Client: The target is the Rieske iron-sulfur subunit of an actinomycete cytochrome bc1 complex: MTLPATRRTVLLATGGAAAALTAACSNYGDSNSSSSSSEKSSAAAGRELAKTTDIPVGGGKIFADEKVVVTQPTKDDFKAFSAICTHMGCTVAKVADGTIDCPCHGSKYHIADGSVAHGPAPKPLPAEQITVAGGVIKLA

The starting binder is a nanobody: QLQLVESGGGLVQAGGSMRLSCAASRNILILEMGWHRQAPGKQRELVAKILGFMIDYADSVKGRFTISRDNTKNTVYLQMNSLKVEDTAVYYCAAYDFQEDKTYWGQGTQVTVSS

Here is the predicted structure of the unmutated complex.
Amino acid sequence: MTLPATRRTVLLATGGAAAALTAACSNYGDSNSSSSSSEKSSAAAGRELAKTTDIPVGGGKIFADEKVVVTQPTKDDFKAFSAICTHMGCTVAKVADGTIDCPCHGSKYHIADGSVAHGPAPKPLPAEQITVAGGVIKLA
Amino acid sequence: QLQLVESGGGLVQAGGSMRLSCAASRNILILEMGWHRQAPGKQRELVAKILGFMIDYADSVKGRFTISRDNTKNTVYLQMNSLKVEDTAVYYCAAYDFQEDKTYWGQGTQVTVSS
């Protein structure tokens, strides 16, 4: 577990980047912050995805219901990305040999940062926020 | 382990319709789901498959059969219209798991089309 997981990083994010939270949270905020993003993230936020032991070192696991892939490029270093291929929107289906693979047209992404390892995908998988604490991985 | 259970087969008159169902024991979103069939004395052949938004049909059933899926029920369907005697076969549900590189098969359901 990368040591960072012991805290509710989500809470710190609000504390540390208050003005800059969520896309434009320092923006106008007249309407109040449950701002648009609340629907997308709050629906999934806080739900346990897995135990850290469920994620292979040098590999990852796809969570189809949440449309997220969680990787562990090196021991105790956990990353998460959208499972939605950036080429045409298929869901990635395999993590092997250091890549996250989309079966529809052969796109592959590096497990460390979601960058494109093999086209035709034109851009990286978006990162997803997770918290890791007590051996448990949750969406933020 | 993935279990697949087909249902809906039986006897039908030529020109009729029938819907097959395949219930899977786990989430099917990231699997390639399909229907295959095997007529007596013939090799098993692909009928239809679905992966995400990509659907493929055998030429012999195109326009008459429709594959669909309900991910919330982990179920795949095959709607068969305008049935012909040559559609008589055992129909098998299949699921391909890309991570395991393994195909799972159901037990099959008999479809018999009488003239």

Where do they meet?

Consultant: Numbering sequentially along each chain, the binder's CDR1 hydrogen-bonds through N27 to target D65, sets L29 against target A64, and rests I30 on target I62, T91 and A93. In CDR2, L51 lies against the target's loop residues P103 and C104, F53 meets target G89, and M54 touches target C104. In CDR3, F98 contacts target A93 and P103, while Q99 lies along a target strand, touching K94 and hydrogen-bonding to the V95 backbone. All structures and outcomes here are computed, and none is measured experimentally.

Client: With that design as the reference, what does L51E do?

Consultant: Predicted affinity falls sharply. The leucine covers target P103 and C104, whereas the glutamate variant has no reliable placement. A charge is probably ill suited to that largely nonpolar patch.

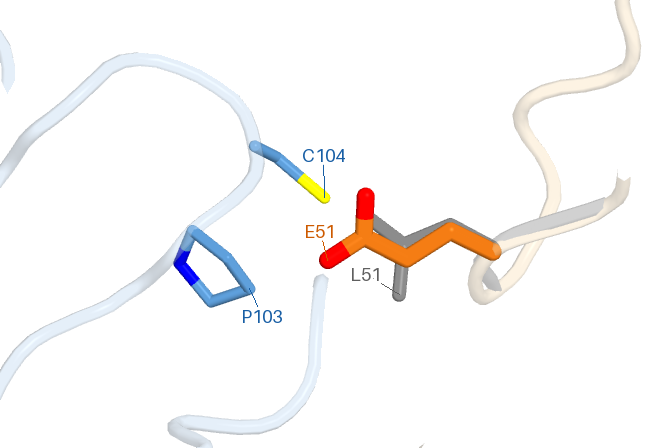
L51E laid onto the earlier pose near target P103 and C104, with the old side chain gray, the new one orange and target residues blue. Dashes in these pictures mark polar contacts in a single prediction; the text counts only contacts that most of the models share.

Client: What about F53V?

Consultant: It is a far poorer predicted binder. The ring rests on target G89, and with valine no convincing complex emerges. Glycine leaves its backbone accessible to a flat ring, which short, branched valine may be unable to replace.

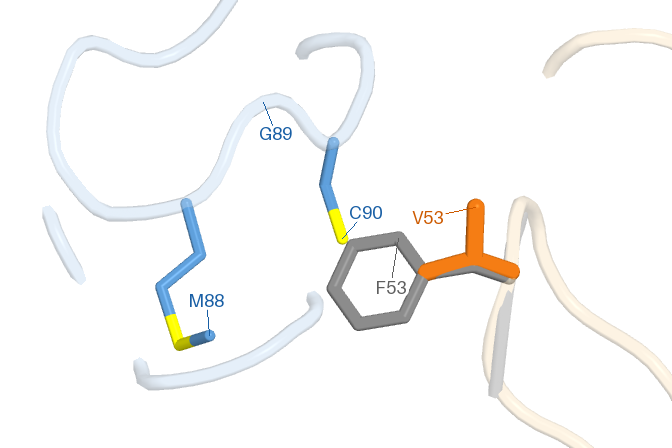
F53V overlaid on the earlier pose, beside target M88, G89 and C90.

Client: And M54Y/F98E?

Consultant: The pair is predicted to weaken binding greatly. In the reference, M54 touches target C104 and F98 covers target A93 and P103; the variant's position is uncertain. A carboxylate on that nonpolar surface looks costly, but the bulkier tyrosine could also contribute.

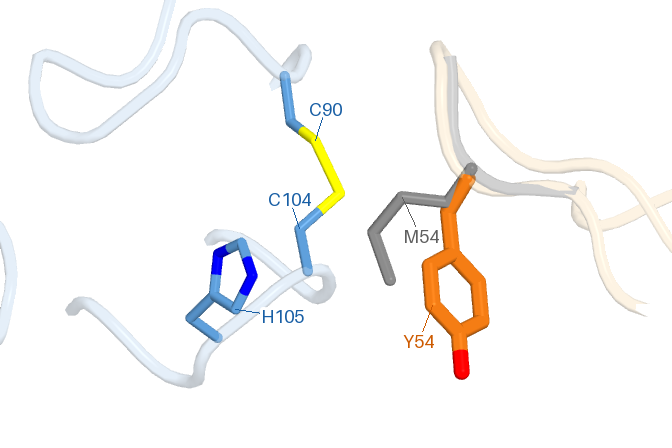
M54Y placed on the earlier pose, with target C90, C104 and H105.

Client: How does L51F/F98H fare?

Consultant: Predicted affinity falls steeply. Both original side chains meet target P103, and no dependable arrangement replaces theirs. Phenylalanine may crowd the leucine's space, and histidine is smaller and more polar than the ring it replaces, but this trial cannot separate the effects.

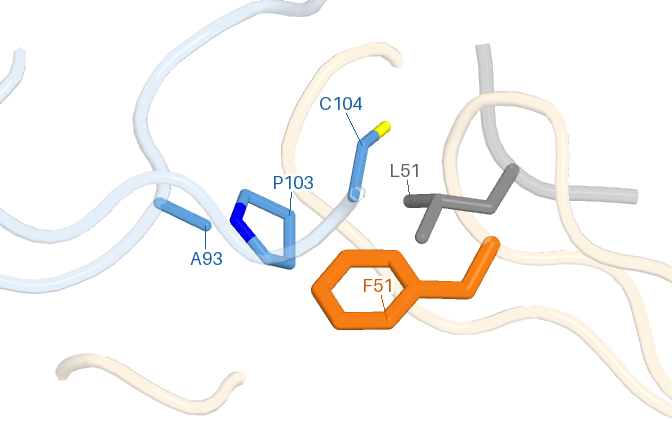
L51F with target A93, P103 and C104.

Client: What happens with L51S?

Consultant: This is a much poorer predicted binder, with no trustworthy contacts to compare with leucine's on target P103 and C104. Serine is small and uncharged, so taken with glutamate it suggests that losing the leucine's nonpolar bulk is damaging in itself.

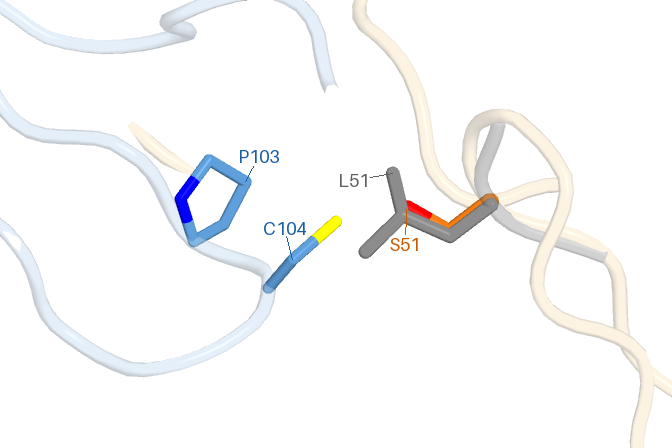
L51S superimposed on the earlier pose, next to target P103 and C104.

Client: And L51M/F98W?

Consultant: Predicted affinity falls, plainly though less drastically. M51 keeps the leucine's contact with target P103 but loses C104, while W98 meets target A93 and P103 as phenylalanine does. Binder I30 also loses target A93. Staying hydrophobic seems to preserve the complex, with the altered shapes fitting less well.

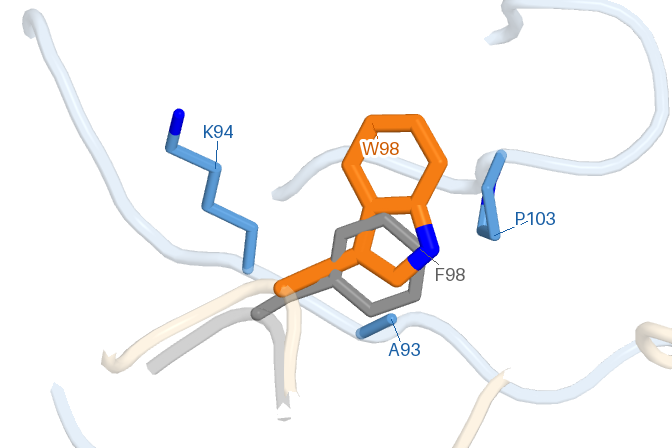
F98W near target A93, K94 and P103, with the old binder laid onto the new pose.

Client: What does Q99F give?

Consultant: It is predicted to weaken binding severely. Glutamine touches target K94 and hydrogen-bonds to the target's V95 backbone; the variant finds no clear seat. Phenylalanine's side chain cannot make that bond, which is a plausible cause.

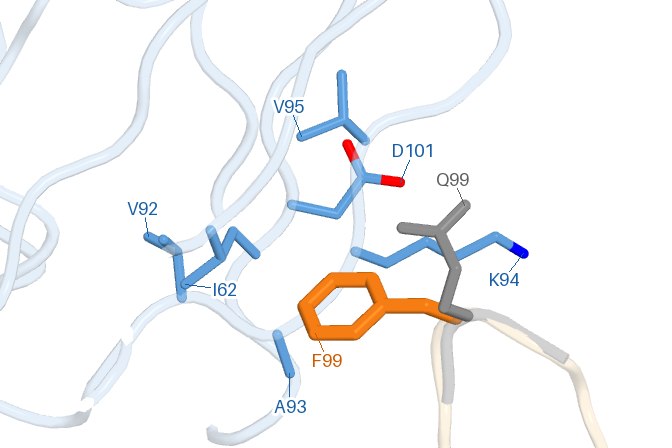
Q99F laid onto the earlier pose, with target residues including A93, K94 and V95.

Client: How about M54K?

Consultant: Predicted affinity is essentially unchanged, so the starting design remains the reference. Lysine touches target C104 just as methionine does. Its flexible carbon chain probably supplies similar contact while the charged tip stays in water.

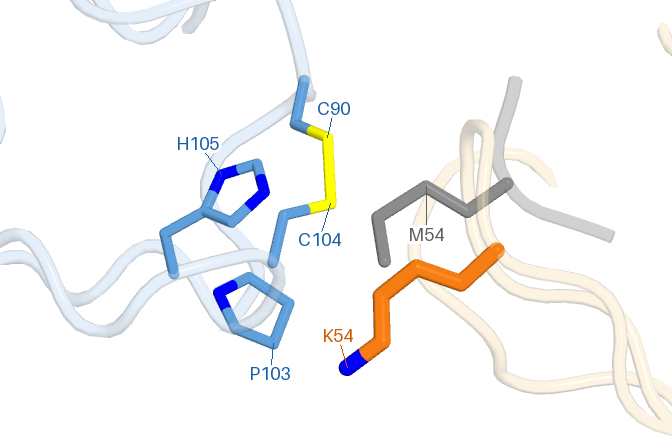
M54K beside target C90, P103, C104 and H105.

Client: What comes of G52S/E100D?

Consultant: It is a better predicted binder and becomes the reference, with both changes carried forward. Glycine has no consistent target contact, whereas S52 reaches target C90. Binder position 100 makes no lasting contact with either side chain. The serine is therefore the likelier cause, although neither change is tested alone.

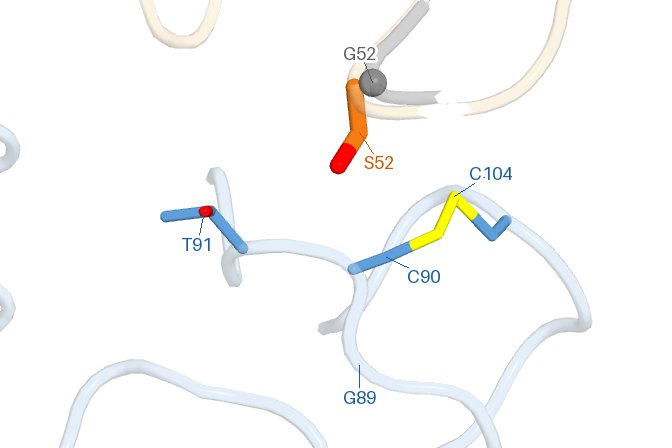
G52S with target G89, C90, T91 and C104.

Client: From there, what does L29M/F98I do?

Consultant: Predicted affinity falls a long way. The reference has L29 on target A64 and F98 on target A93 and P103, but the variant cannot be placed reliably. Isoleucine may lack the ring's reach, though methionine could share the blame.

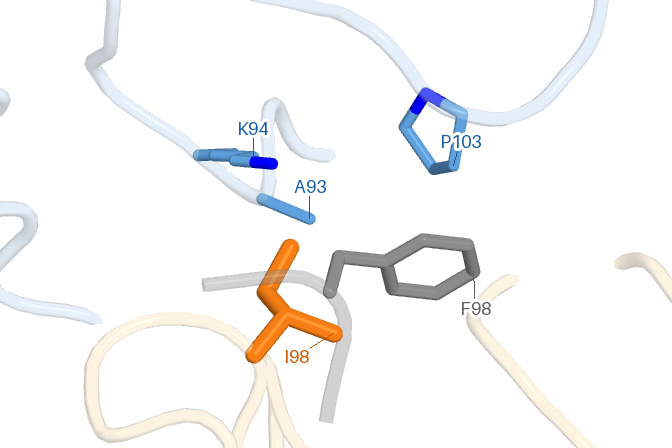
F98I near target A93, K94 and P103.

Client: And F98V/Q99L?

Consultant: That makes a far poorer predicted binder, with no well-defined complex. Valine offers less surface to target A93 and P103, and leucine cannot reproduce glutamine's hydrogen bond to the target's V95 backbone. Either loss might be enough.

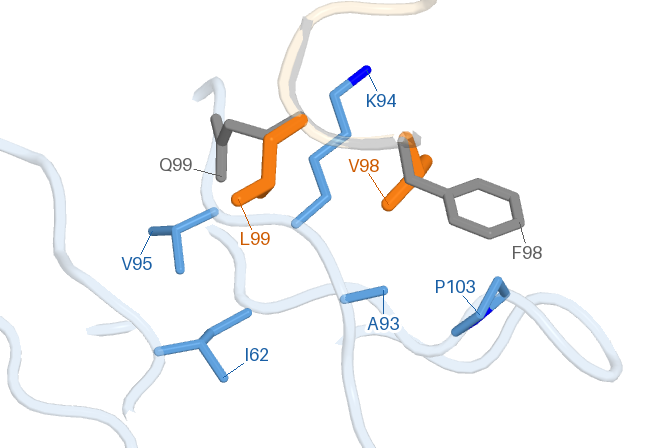
F98V/Q99L overlaid on the earlier pose, with target I62, A93, K94, V95 and P103.

Client: What about S52N?

Consultant: Predicted affinity rises, and this variant becomes the reference. Serine touches only target C90; asparagine keeps that contact, reaches target C104 and hydrogen-bonds to the target's T91 backbone. Its longer side chain appears to bridge the neighbouring loop segments while bringing an amide within reach of the main chain.

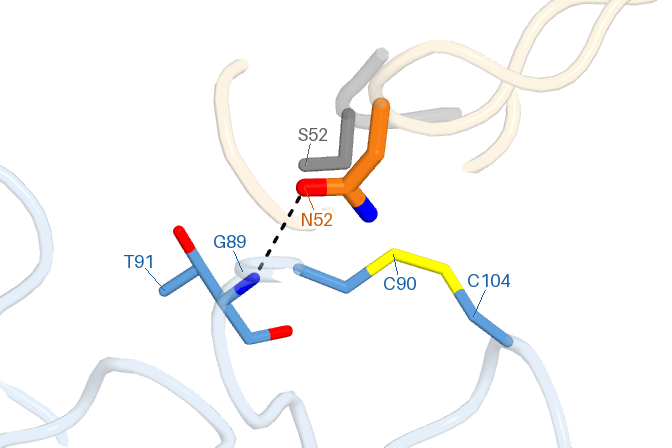
S52N among target G89, C90, T91 and C104.

Client: How does M54F/Q99Y compare?

Consultant: It is predicted to weaken binding greatly. Flexible side chains on target C104 and on the target's K94 and V95 give way to rigid rings, and the binder's placement becomes doubtful. This agrees with Q99F in suggesting that a ring suits position 99 badly, but the effect of M54F remains unresolved.

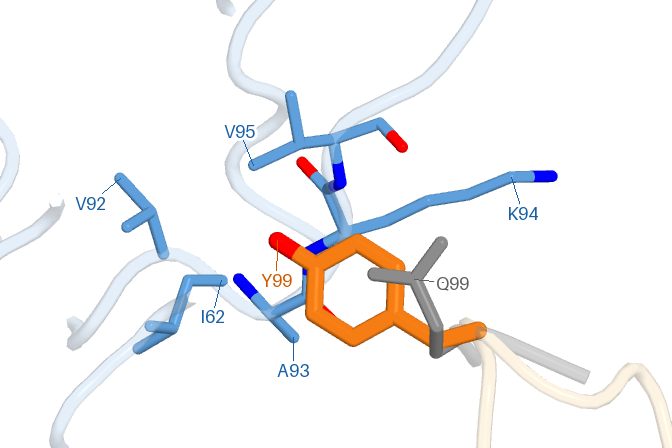
Q99Y placed on the earlier pose, beside target I62, V92, A93, K94 and V95.

Client: What does F98W do by itself?

Consultant: It gives a poorer predicted binder. Tryptophan retains phenylalanine's contacts with target A93 and P103, so the contact partners do not explain the drop. The binder does shift on the target, perhaps to accommodate the larger ring.

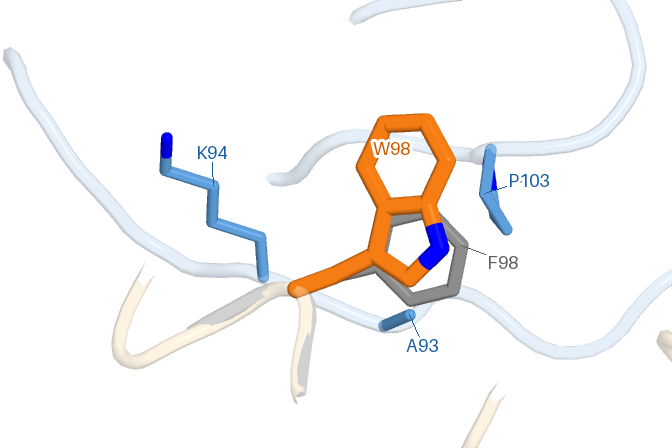
F98W with target A93, K94 and P103, the old binder superimposed on the new pose.

Client: And N52M/F98I?

Consultant: Predicted affinity falls sharply, and no credible bound arrangement remains. Methionine lacks the amide that bonds to the target's T91 backbone, and isoleucine removes the ring from target A93 and P103. Both are plausible causes, and this trial isolates neither.

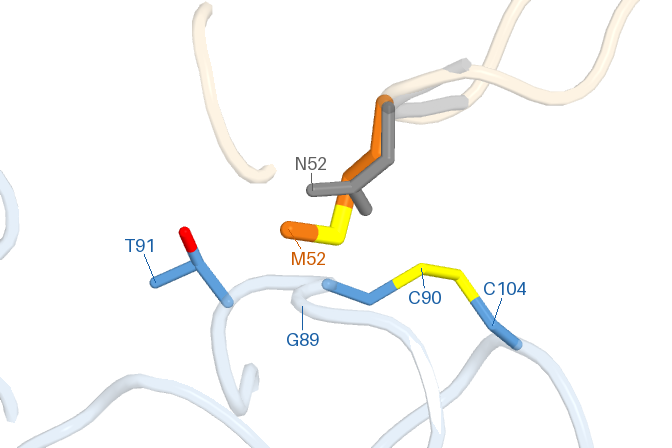
N52M laid onto the earlier pose, near target G89, C90, T91 and C104.

Client: Which design is best overall?

Consultant: The one carrying G52N/E100D relative to the start: QLQLVESGGGLVQAGGSMRLSCAASRNILILEMGWHRQAPGKQRELVAKILNFMIDYADSVKGRFTISRDNTKNTVYLQMNSLKVEDTAVYYCAAYDFQDDKTYWGQGTQVTVSS

It is a far better predicted binder than the starting nanobody, and its interface is modelled with confidence.

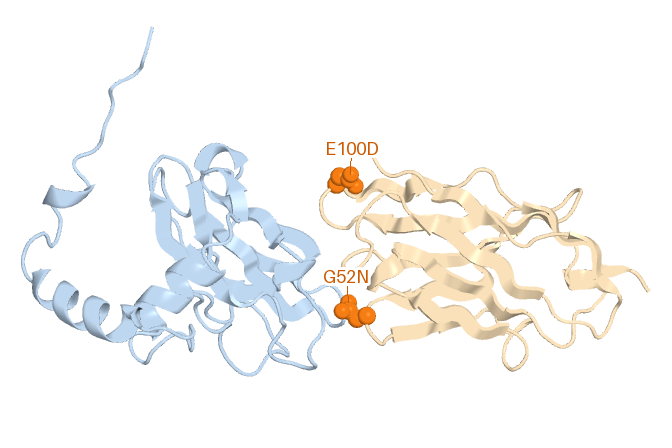
The whole final complex, with the target pale blue, the binder pale orange and the G52N/E100D side chains as orange spheres.

Client: So what does this target want from a binder?

Consultant: The predictions favor closely fitted nonpolar contact around target A93, P103 and C104, supplied by leucine at binder position 51 and phenylalanine at 98. They also favor amides that reach the target's backbone: asparagine at 52 for T91, and glutamine at 99 for V95. In CDR1, N27 bonds to target D65, L29 meets target A64 and I30 meets target T91 and A93, though no trial isolates their importance.

Binder position 54 accepts methionine or lysine, both long and flexible, while D100 has no demonstrated role. Phenylalanine is worth keeping at 53, given the result with valine, although its contact with target G89 is not evident in the final model.

The predictions argue against glutamate or serine at 51, a larger ring at 98 and an aromatic side chain at 99. Smaller or polar replacements at 98 also look unfavorable, with the caution that each comes paired with another change.